# Shaping a minibinder against a DinB family protein

The binder covered a mixed surface on a DinB family protein from Flavobacteriaceae: a leucine-rich helical patch, bordered by charged side chains and by loops with exposed backbone.

Target sequence: MENLFNITSKLHDIYHRVLTETPEEQLFVIPNSHKNNLFWNIAHALVTEQLLIYKLSKLPMRLEDSLIDRYSKGTFPEEEVSAETVKKIADALLLAPDWIKGDYEKGIFKEFNSYTTSAKVTLNCVEDAIAFNHFHLGLHYGTILGIKKIISTGG

Starting 94-residue minibinder: SELAELRRRYEEFEQPQVRFQLSDDDDGDEEYAAAAVFFAGLFAELSSDEDDAEEAERVRAEVRASGAPVRVLAQAFTRLRDLFRREIARREQQ

Predicted structure:
């Protein structure tokens, strides 16, 4: 389990670095080839992590409903994102690995709603969800890298 | 009891809601649209509040009229979640 928590933490560090080190004007650009932007992908990955780990475990998610609703599937980037919202996502990126590890060590994850992904992998417990979340974080990080290359190189 | 039944129906509602939120973009929108329509109608019958019952009927009508694009389904599930939570809270306070 320790390596699963460490991988989550390192992926969050990578996401947090993208969020804080990318010029603000680039965070919200929607490339012609895409339907969303860097910030939406970062926030969406964090929201999906809450769904996979907490919601499937029948627990309250640690992000407020407004963030969950704003960045879940079926949403589009809002025209303007407040500095407060950016700060909330940035702070949550740094805190969430500790939420997950701490809650796991406290034995709070007792029940789980089994869920079969589109890849036909069935998640039966929170440990499966933690592992699958690594794949999902990687998927959106690939999208983030693709958007960054389009914006940064022009080529 | 009525509260226990309402809680059970909410748990049933949460299953397609979470699966929709976690699903890839796929052509299974008919399954999620059917769930949204079903739970909107069910909520309208269970609600103790006329305005909330009317909101559920509006959700149902919008899903049916729109052909259920992903954005409409996302909004429908969020609106239904809030309606169920509000009704549960009302009944808990007695």
């Amino acid at each position: 389990m320790e390596n699963l928590f460490n991988i989550t933490s390192k992926l969050h560090d990578i996401y947090h670095r993208v969020l804080t080190e990318t010029p603000e004007e680039q965070l919200f650009v929607i490339p012609n080839s895409h339907k969303n932007n860097l910030f939406w992908n970062i926030a969406h990955a964090l929201v999906t992590e809450q769904l996979l780990i907490y919601k499937l475990s029948k627990l309250p998610m640690r992000l407020e409903d407004s963030l969950i609703d704003r960045y879940s599937k079926g949403t589009f980037p809002e025209e303007e994102v407040s500095a407060e919202t950016v700060k909330k996502i940035a702070d949550a990126l740094l805190l969430a690995p500790d939420w997950i590890k701490g809650d796991y060590e406290k034995g709070i994850f007792k029940e789980f709603n089994s869920y079969t992904t589109s890849a036909k992998v069935t998640l039966n417990c929170v440990e499966d969800a933690i592992a699958f979340n690594h794949f999902h974080l990687g998927l959106h990080y690939g999208t983030i890298l693709g958007i960054k290359k389009i914006i940064s190189t022009g080529g | 009891s009525e509260l226990a039944e309402l809680r059970r129906r909410y748990e049933e509602f949460e299953q397609p809601q979470v699966r929709f939120q976690l699903s890839d973009d796929d052509d299974g929108d008919e399954e999620y649209a059917a769930a949204a329509v079903f739970f909107a109608g069910l909520f309208a019958e269970l609600s103790s509040d006329e305005d909330d019952a009317e909101e559920a009927e509006r959700v149902r009508a919008e899903v049916r009229a729109s052909g259920a694009p992903v954005r409409v389904l996302a909004q429908a599930f969020t609106r239904l979640r809030d309606l169920f939570r509000r009704e549960i809270a009302r009944r808990e306070q007695q």

Binder helix 1 lay across the patch, with Leu22 against target Leu51, Leu52, Leu56 and Tyr115. The following loop reached target Lys73 and Ser118, while helix 4 met target Gly74, Phe76, Asp65 and Asp69.

Every structure and effect on binding described here was computed, not measured. Each step modified the baseline, the best design up to that point. Residues belong to the binder unless labelled as the target's.

## 1. Val18Leu/Phe38Val

Val18Leu/Phe38Val ranked better than the start and became the baseline. In helix 1, Val18 had rested against target Lys55, whereas the longer leucine also reached target Leu51 and Leu56. Arg19 gained hydrogen bonds to target Asn113 and Ser114. Fuller hydrophobic packing was a plausible cause, although Val38, off the interface in helix 2, may have contributed.

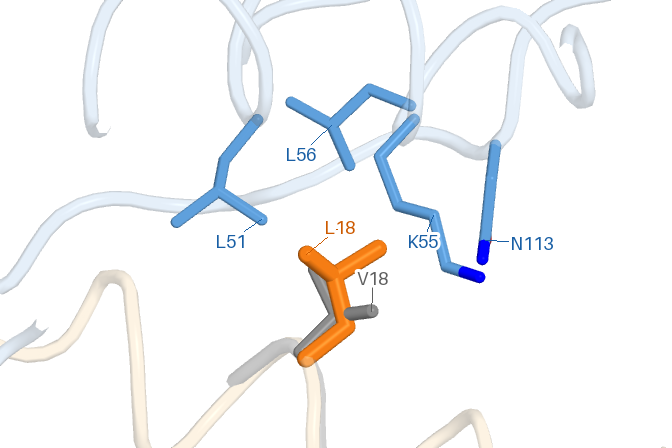
Val18Leu, with the old side chain gray, the new one orange, and target Leu51, Lys55, Leu56 and Asn113 blue. These views use one predicted model apiece and draw its polar contacts as dashes; the text follows the consensus of the predictions, so the two can differ.

## 2. Phe20Ser/Arg71Leu/Thr78Lys

Phe20Ser/Arg71Leu/Thr78Lys was predicted to weaken binding greatly and was discarded. Ser20 made a backbone hydrogen bond to target Lys73 but lacked the ring that had lain against it. In helix 4, Leu71 still met target Phe76 and Lys78 leaned on target Asp69, but Ala74 left target Gly74. Lost packing may have outweighed the gains.

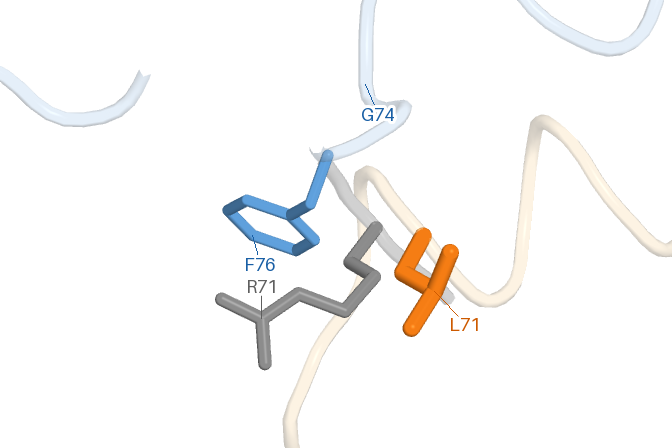
Arg71Leu beside target Gly74 and Phe76.

## 3. Arg9Leu/Pro16Ala/Pro69Asn

Arg9Leu/Pro16Ala/Pro69Asn was expected to help and was carried forward. None of these positions touched the target consistently, and Arg19 lost its bond to target Asn113, so contacts did not explain the gain. Removing proline, which interrupts backbone hydrogen bonding, may have steadied helix 1.

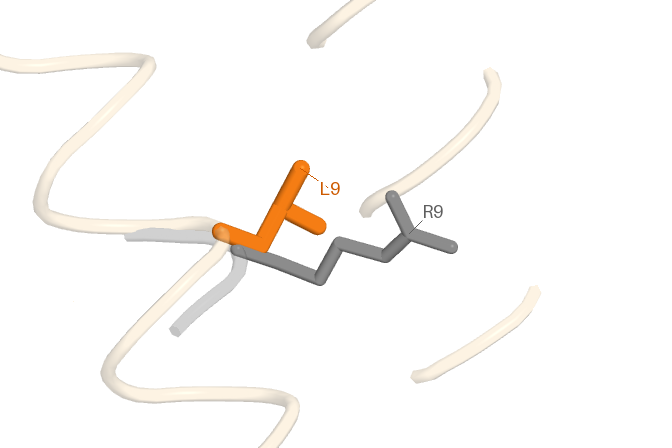
Arg9Leu, with no target residue close enough to draw.

## 4. Glu14Asp/Leu22Thr/Ala74Asn

Glu14Asp/Leu22Thr/Ala74Asn ranked worse than the baseline. Asp14 preserved the salt bridge to target Lys55, and Asn74 added hydrogen bonds to target Ser72 and Lys73. Thr22 gained one to target Tyr115 but no longer reached target Leu56. A small polar side chain probably suited this hydrophobic patch less well.

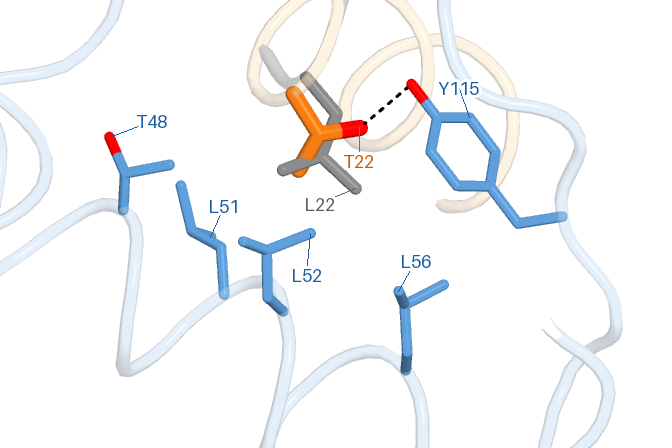
Leu22Thr among target Thr48, Leu51, Leu52, Leu56 and Tyr115.

## 5. Leu18Glu/Arg19Ile/Leu22Met

With Leu18Glu/Arg19Ile/Leu22Met, the design ranked far worse. The binder could not be placed reliably, leaving its new contacts unknown. Both leucines had covered the target's hydrophobic patch, where burying a charged glutamate would probably be costly.

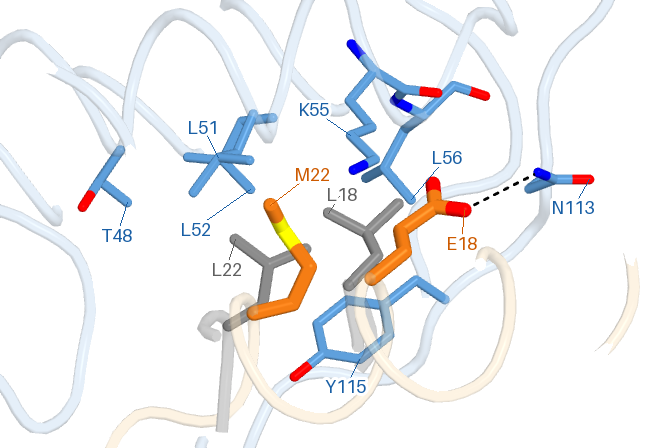
Leu22Met and Leu18Glu near target Leu51, Leu52, Lys55, Leu56 and Tyr115.

## 6. Leu6Val/Ser23Gly/Phe43Val

Leu6Val/Ser23Gly/Phe43Val was predicted to strengthen binding and became the baseline. Positions 6 and 43 lay off the interface. Gly23 gave up serine's hydrogen bond to target Lys73, and Asp29 lost its salt bridge there. In exchange, the Phe20 backbone bonded to that lysine, and Asp25 settled against target His44 with a hydrogen bond. Glycine's backbone freedom may have let the loop reposition.

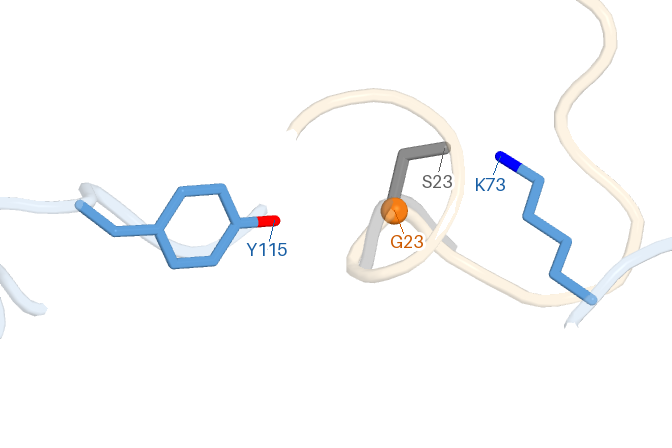
Ser23Gly beside target Lys73 and Tyr115.

## 7. Arg19Gln/Gln21Asp/Val70Pro

Arg19Gln/Gln21Asp/Val70Pro was expected to hurt substantially. Position 19 lost only a marginal contact, and Asp21 still met target Leu51. Pro70, however, surrendered most of valine's packing against target Lys73 and Gly74, and Asp25 lost its hydrogen bonds to target His44 and His140. Both the proline and a charge beside the leucine patch were plausible causes.

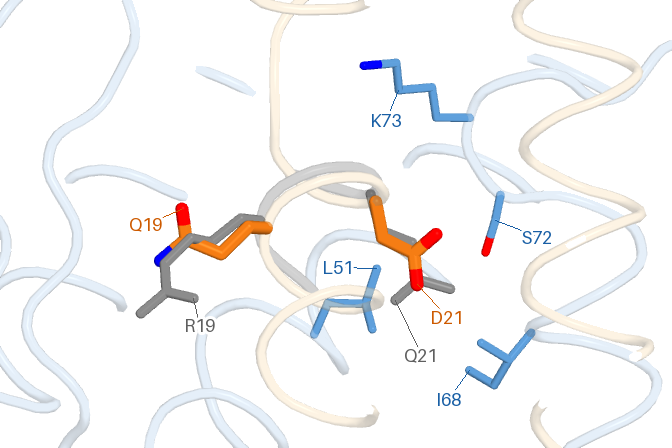
Gln21Asp and Arg19Gln with target Leu51, Ile68, Ser72 and Lys73.

## 8. Arg19Tyr/Arg71Thr

Arg19Tyr/Arg71Thr ranked worse. Where arginine had only brushed target Tyr115, Tyr19 lay against it and hydrogen-bonded to target Asn113 and Ser114. Thr71 added a bond to the backbone of target Gly74, while Asp25 stopped packing against target His44. These changes, mostly gains, did not readily explain the result.

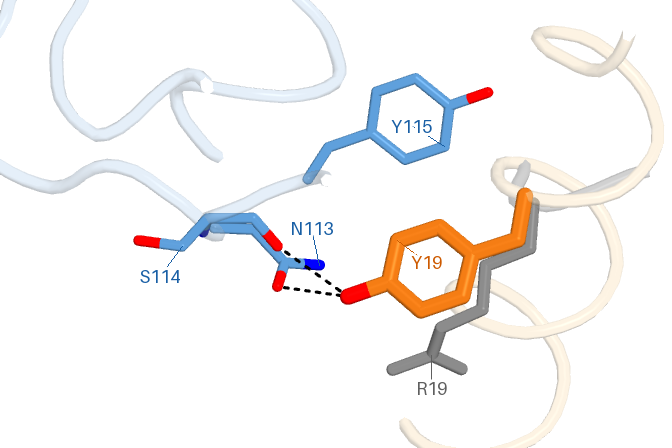
Arg19Tyr beside target Asn113, Ser114 and Tyr115.

## 9. Gln21Leu/Tyr32Trp/Arg71Gln

Weaker binding was predicted for Gln21Leu/Tyr32Trp/Arg71Gln. Leu21 and Gln71 retained contact with target Leu51 and Phe76, respectively, while position 32 in helix 2 lost a glancing touch on target Lys73. Asp25 again sat less snugly against target His44, a possible contributor.

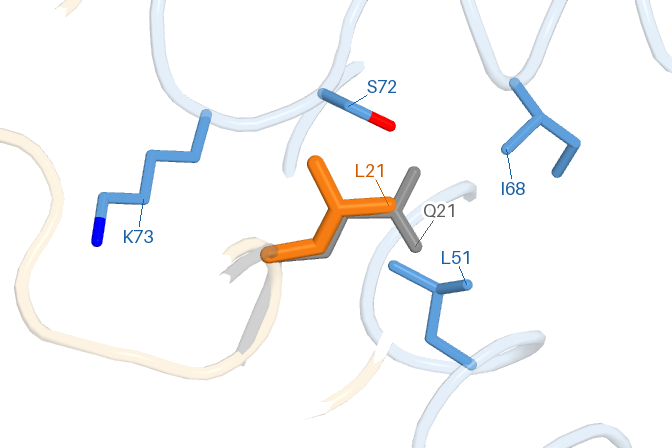
Gln21Leu near target Leu51, Ile68, Ser72 and Lys73.

## 10. Glu14Ile/Asp25Leu/Asp27Gln

Glu14Ile/Asp25Leu/Asp27Gln ranked far worse. Ile14 could not form the salt bridge to target Lys55. Leu25 traded the bonds to target His44 and His140 for a backbone bond to target Ser118, and position 27 lost its backbone bond to target Lys73. Removing these carboxylates probably loosened several polar anchors at once.

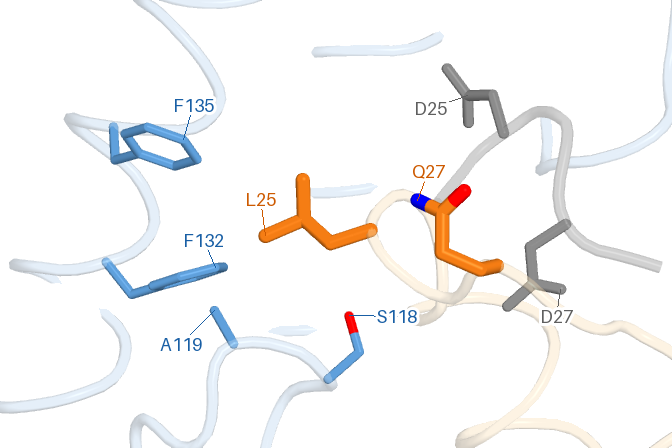
Asp25Leu and Asp27Gln, with the old binder laid onto the new pose, near target Ser118, Ala119, Phe132 and Phe135.

## 11. Glu14Val/Arg71Lys

The substitutions Glu14Val/Arg71Lys were expected to hurt. Lys71 stayed on target Phe76 and gained a salt bridge to target Glu78. That apparently failed to offset the loss of Glu14's bridge to target Lys55 and of Asp25's bonds to the target histidines.

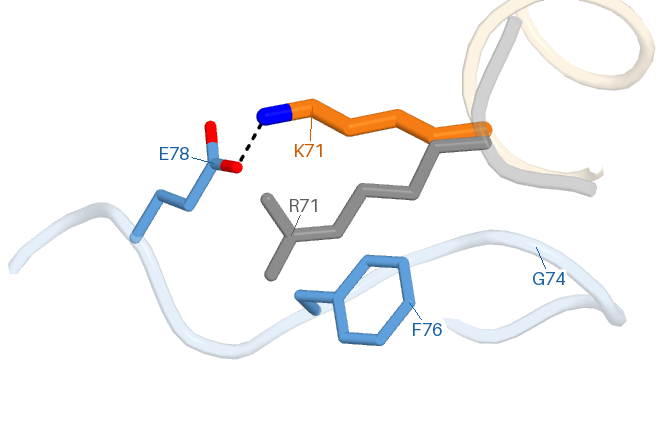
Arg71Lys with target Gly74, Phe76 and Glu78.

## 12. Gln15Leu/Gln21Leu

Gln15Leu/Gln21Leu was predicted to weaken binding. In helix 1, Leu15 touched target Asn113 but lacked the amide that had hydrogen-bonded to it. Leu21 met target Leu51 as glutamine had, and Asp25 left the target histidines. Extra hydrophobic surface seemed a poor exchange for these polar contacts.

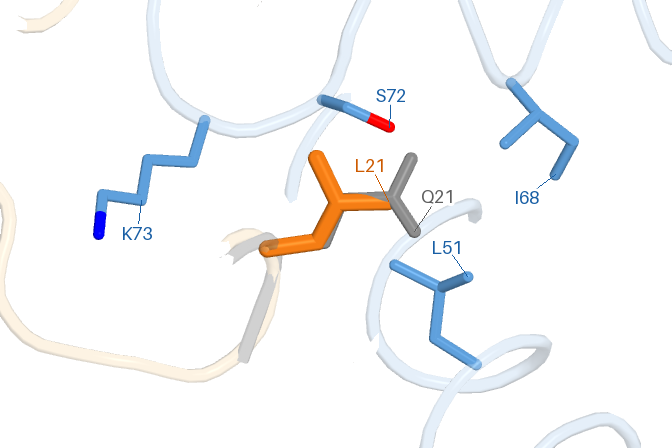
Gln21Leu alongside target Leu51, Ile68, Ser72 and Lys73.

## 13. Phe20Leu/Asp27Pro/Arg71Lys

Much weaker binding was predicted for Phe20Leu/Asp27Pro/Arg71Lys. Leu20 only grazed target Lys73, and positions 20 and 27 both lost their backbone bonds to it. Lys71 remained on target Phe76, but Asp25 disengaged from the target histidines. Losing the ring and stiffening the loop may both have spoiled the fit.

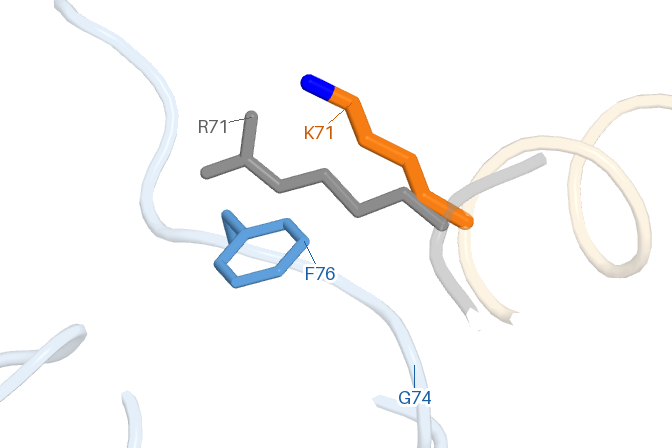
Arg71Lys beside target Gly74 and Phe76.

## 14. Val6Leu/Tyr32Ser/Ala74Pro

Val6Leu/Tyr32Ser/Ala74Pro ranked worse. Leu6 and Ser32 made no lasting target contact, and Pro74 rested on target Gly74 as alanine had. Elsewhere, Asp24 lost its backbone bond to target Lys73, and Asp25 left target His44. Proline may have distorted helix 4 and shifted the interface indirectly.

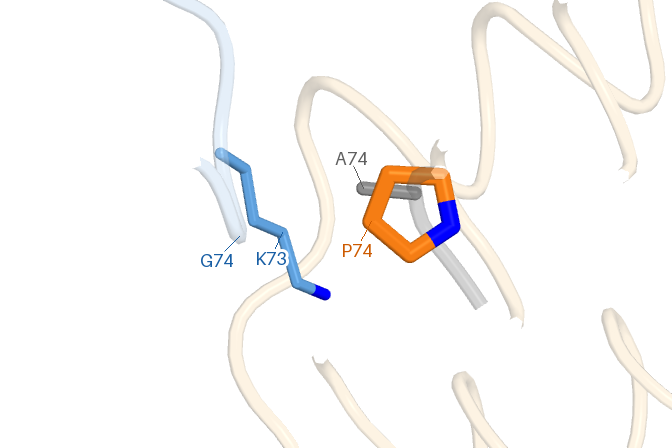
Ala74Pro next to target Lys73 and Gly74.

## 15. Asp24Asn/Asp25Ser

Asp24Asn/Asp25Ser was expected to hurt. Asn24 kept the hydrogen bond to target Ser118, but positions 24 and 27 lost their backbone bonds to target Lys73. Ser25 engaged neither target His44 nor His140, perhaps because a short, neutral side chain could not replace the carboxylate.

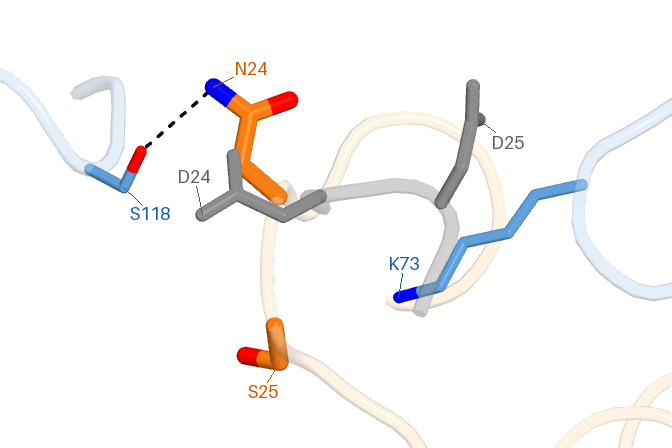
Asp25Ser and Asp24Asn, with the old binder laid onto the new pose, near target Lys73 and Ser118.

## 16. Gln21Ala/Gly23Ser/Asp25Glu

The design carrying Gln21Ala/Gly23Ser/Asp25Glu ranked worse. Ala21 scarcely reached target Leu51. Ser23 regained its hydrogen bond to target Lys73, while the Phe20 and Asp27 backbones lost theirs. Glu25 missed the target histidines despite keeping the charge, suggesting that side-chain length or loop shape also mattered.

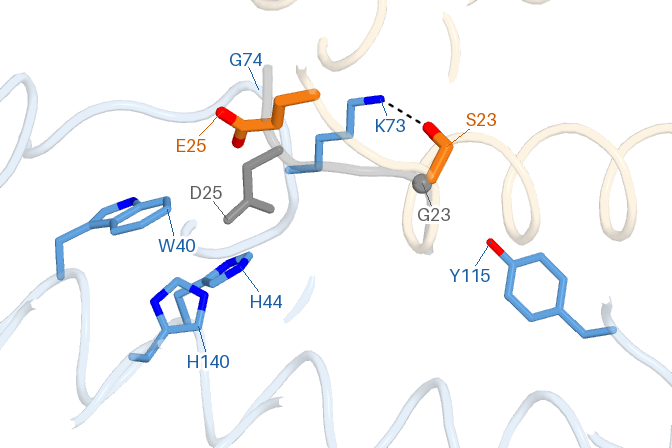
Asp25Glu and Gly23Ser with target Trp40, His44, Lys73, Tyr115 and His140.

## 17. Glu14Lys/Asp24Val/Arg71Phe

Glu14Lys/Asp24Val/Arg71Phe was predicted to weaken binding sharply. Reversing the charge at position 14 removed the salt bridge to target Lys55. Val24 met target Phe135 but lost the bond to target Lys73, and Asp25 left the target histidines. Phe71 spread across target Lys35, Gly74, Thr75 and Phe76, apparently without making up for these losses.

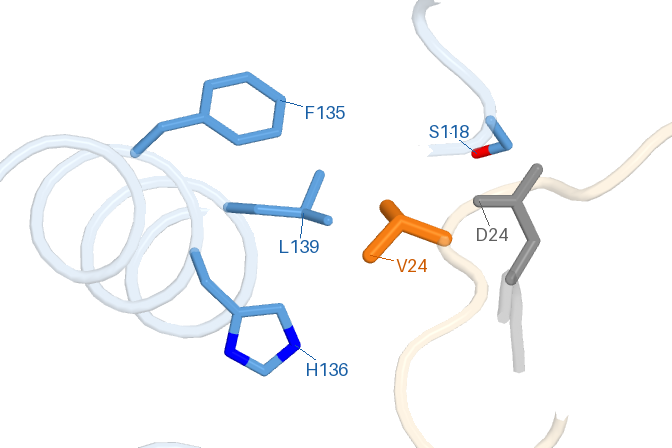
Asp24Val near target Ser118, Phe135, His136 and Leu139.

## 18. Asp24Ala/Asp25Tyr

Asp24Ala/Asp25Tyr ranked far worse. Ala24 kept its backbone bond to target Lys73 but lost the bond to target Ser118, and Asp27 let go of that lysine. Tyr25 only skimmed target His44 and His140, suggesting that a bulky ring fitted this polar site less well than a compact carboxylate.

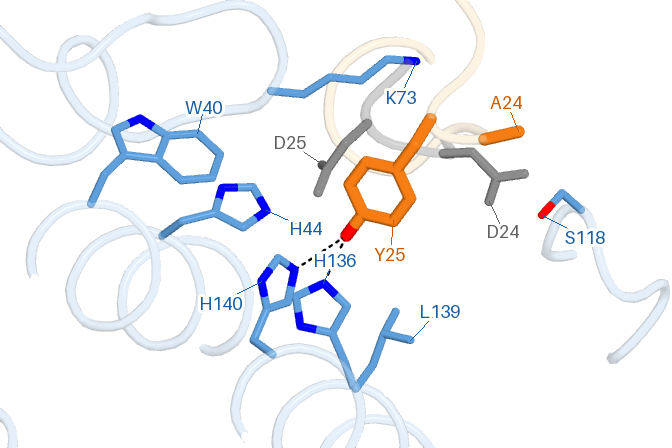
Asp25Tyr and Asp24Ala among target Trp40, His44, Lys73, Ser118 and His140.

## The resulting design

The best design came from step 6, combined the substitutions of steps 1, 3 and 6, and ranked far better than the start. Its interface was predicted with confidence.

Final sequence: SELAEVRRLYEEFEQAQLRFQLGDDDDGDEEYAAAAVVFAGLVAELSSDEDDAEEAERVRAEVRASGANVRVLAQAFTRLRDLFRREIARREQQ

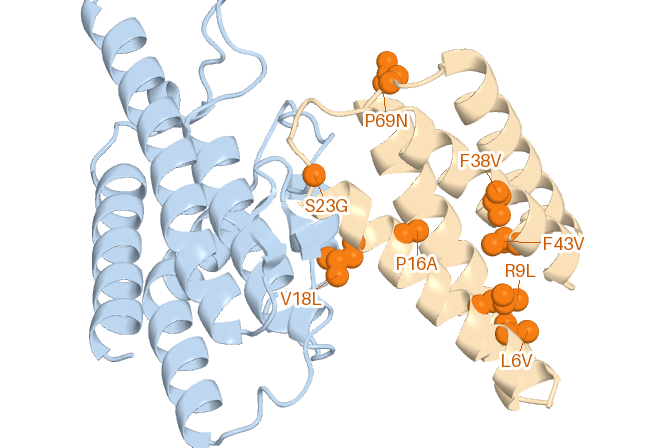
The whole final complex, with the target pale blue, the binder pale orange, and side chains that differ from the start as orange spheres.

## What this target wants from a binder

Substitutions always came in groups, so preferences at single positions remain inferences. The predictions favored leucines at binder positions 18 and 22 over the target's leucine patch, and an aromatic Phe20 against target Lys73. Around these, they favored an acid at position 14 facing target Lys55, with glutamines at 15 and 21 meeting target Asn113 and Leu51.

In the loop, they favored a flexible Gly23 and short acidic side chains: Asp24 for target Ser118, Asp25 for target His44 and His140, and Asp27, whose backbone bonded to target Lys73. Every variant after step 6 lost some of position 25's histidine contacts, and all ranked worse.

In helix 4, the preferred design placed compact Val70 and Ala74 against target Gly74, and Arg71 against target Phe76. Arg81 and Arg85 paired with target Asp69 and Asp65, though neither was varied.

The predictions disfavored combinations that put polar or charged groups on the leucine patch, introduced proline at the interface, or replaced Glu14, Phe20 or the aspartates at 24, 25 and 27, even when new contacts appeared elsewhere.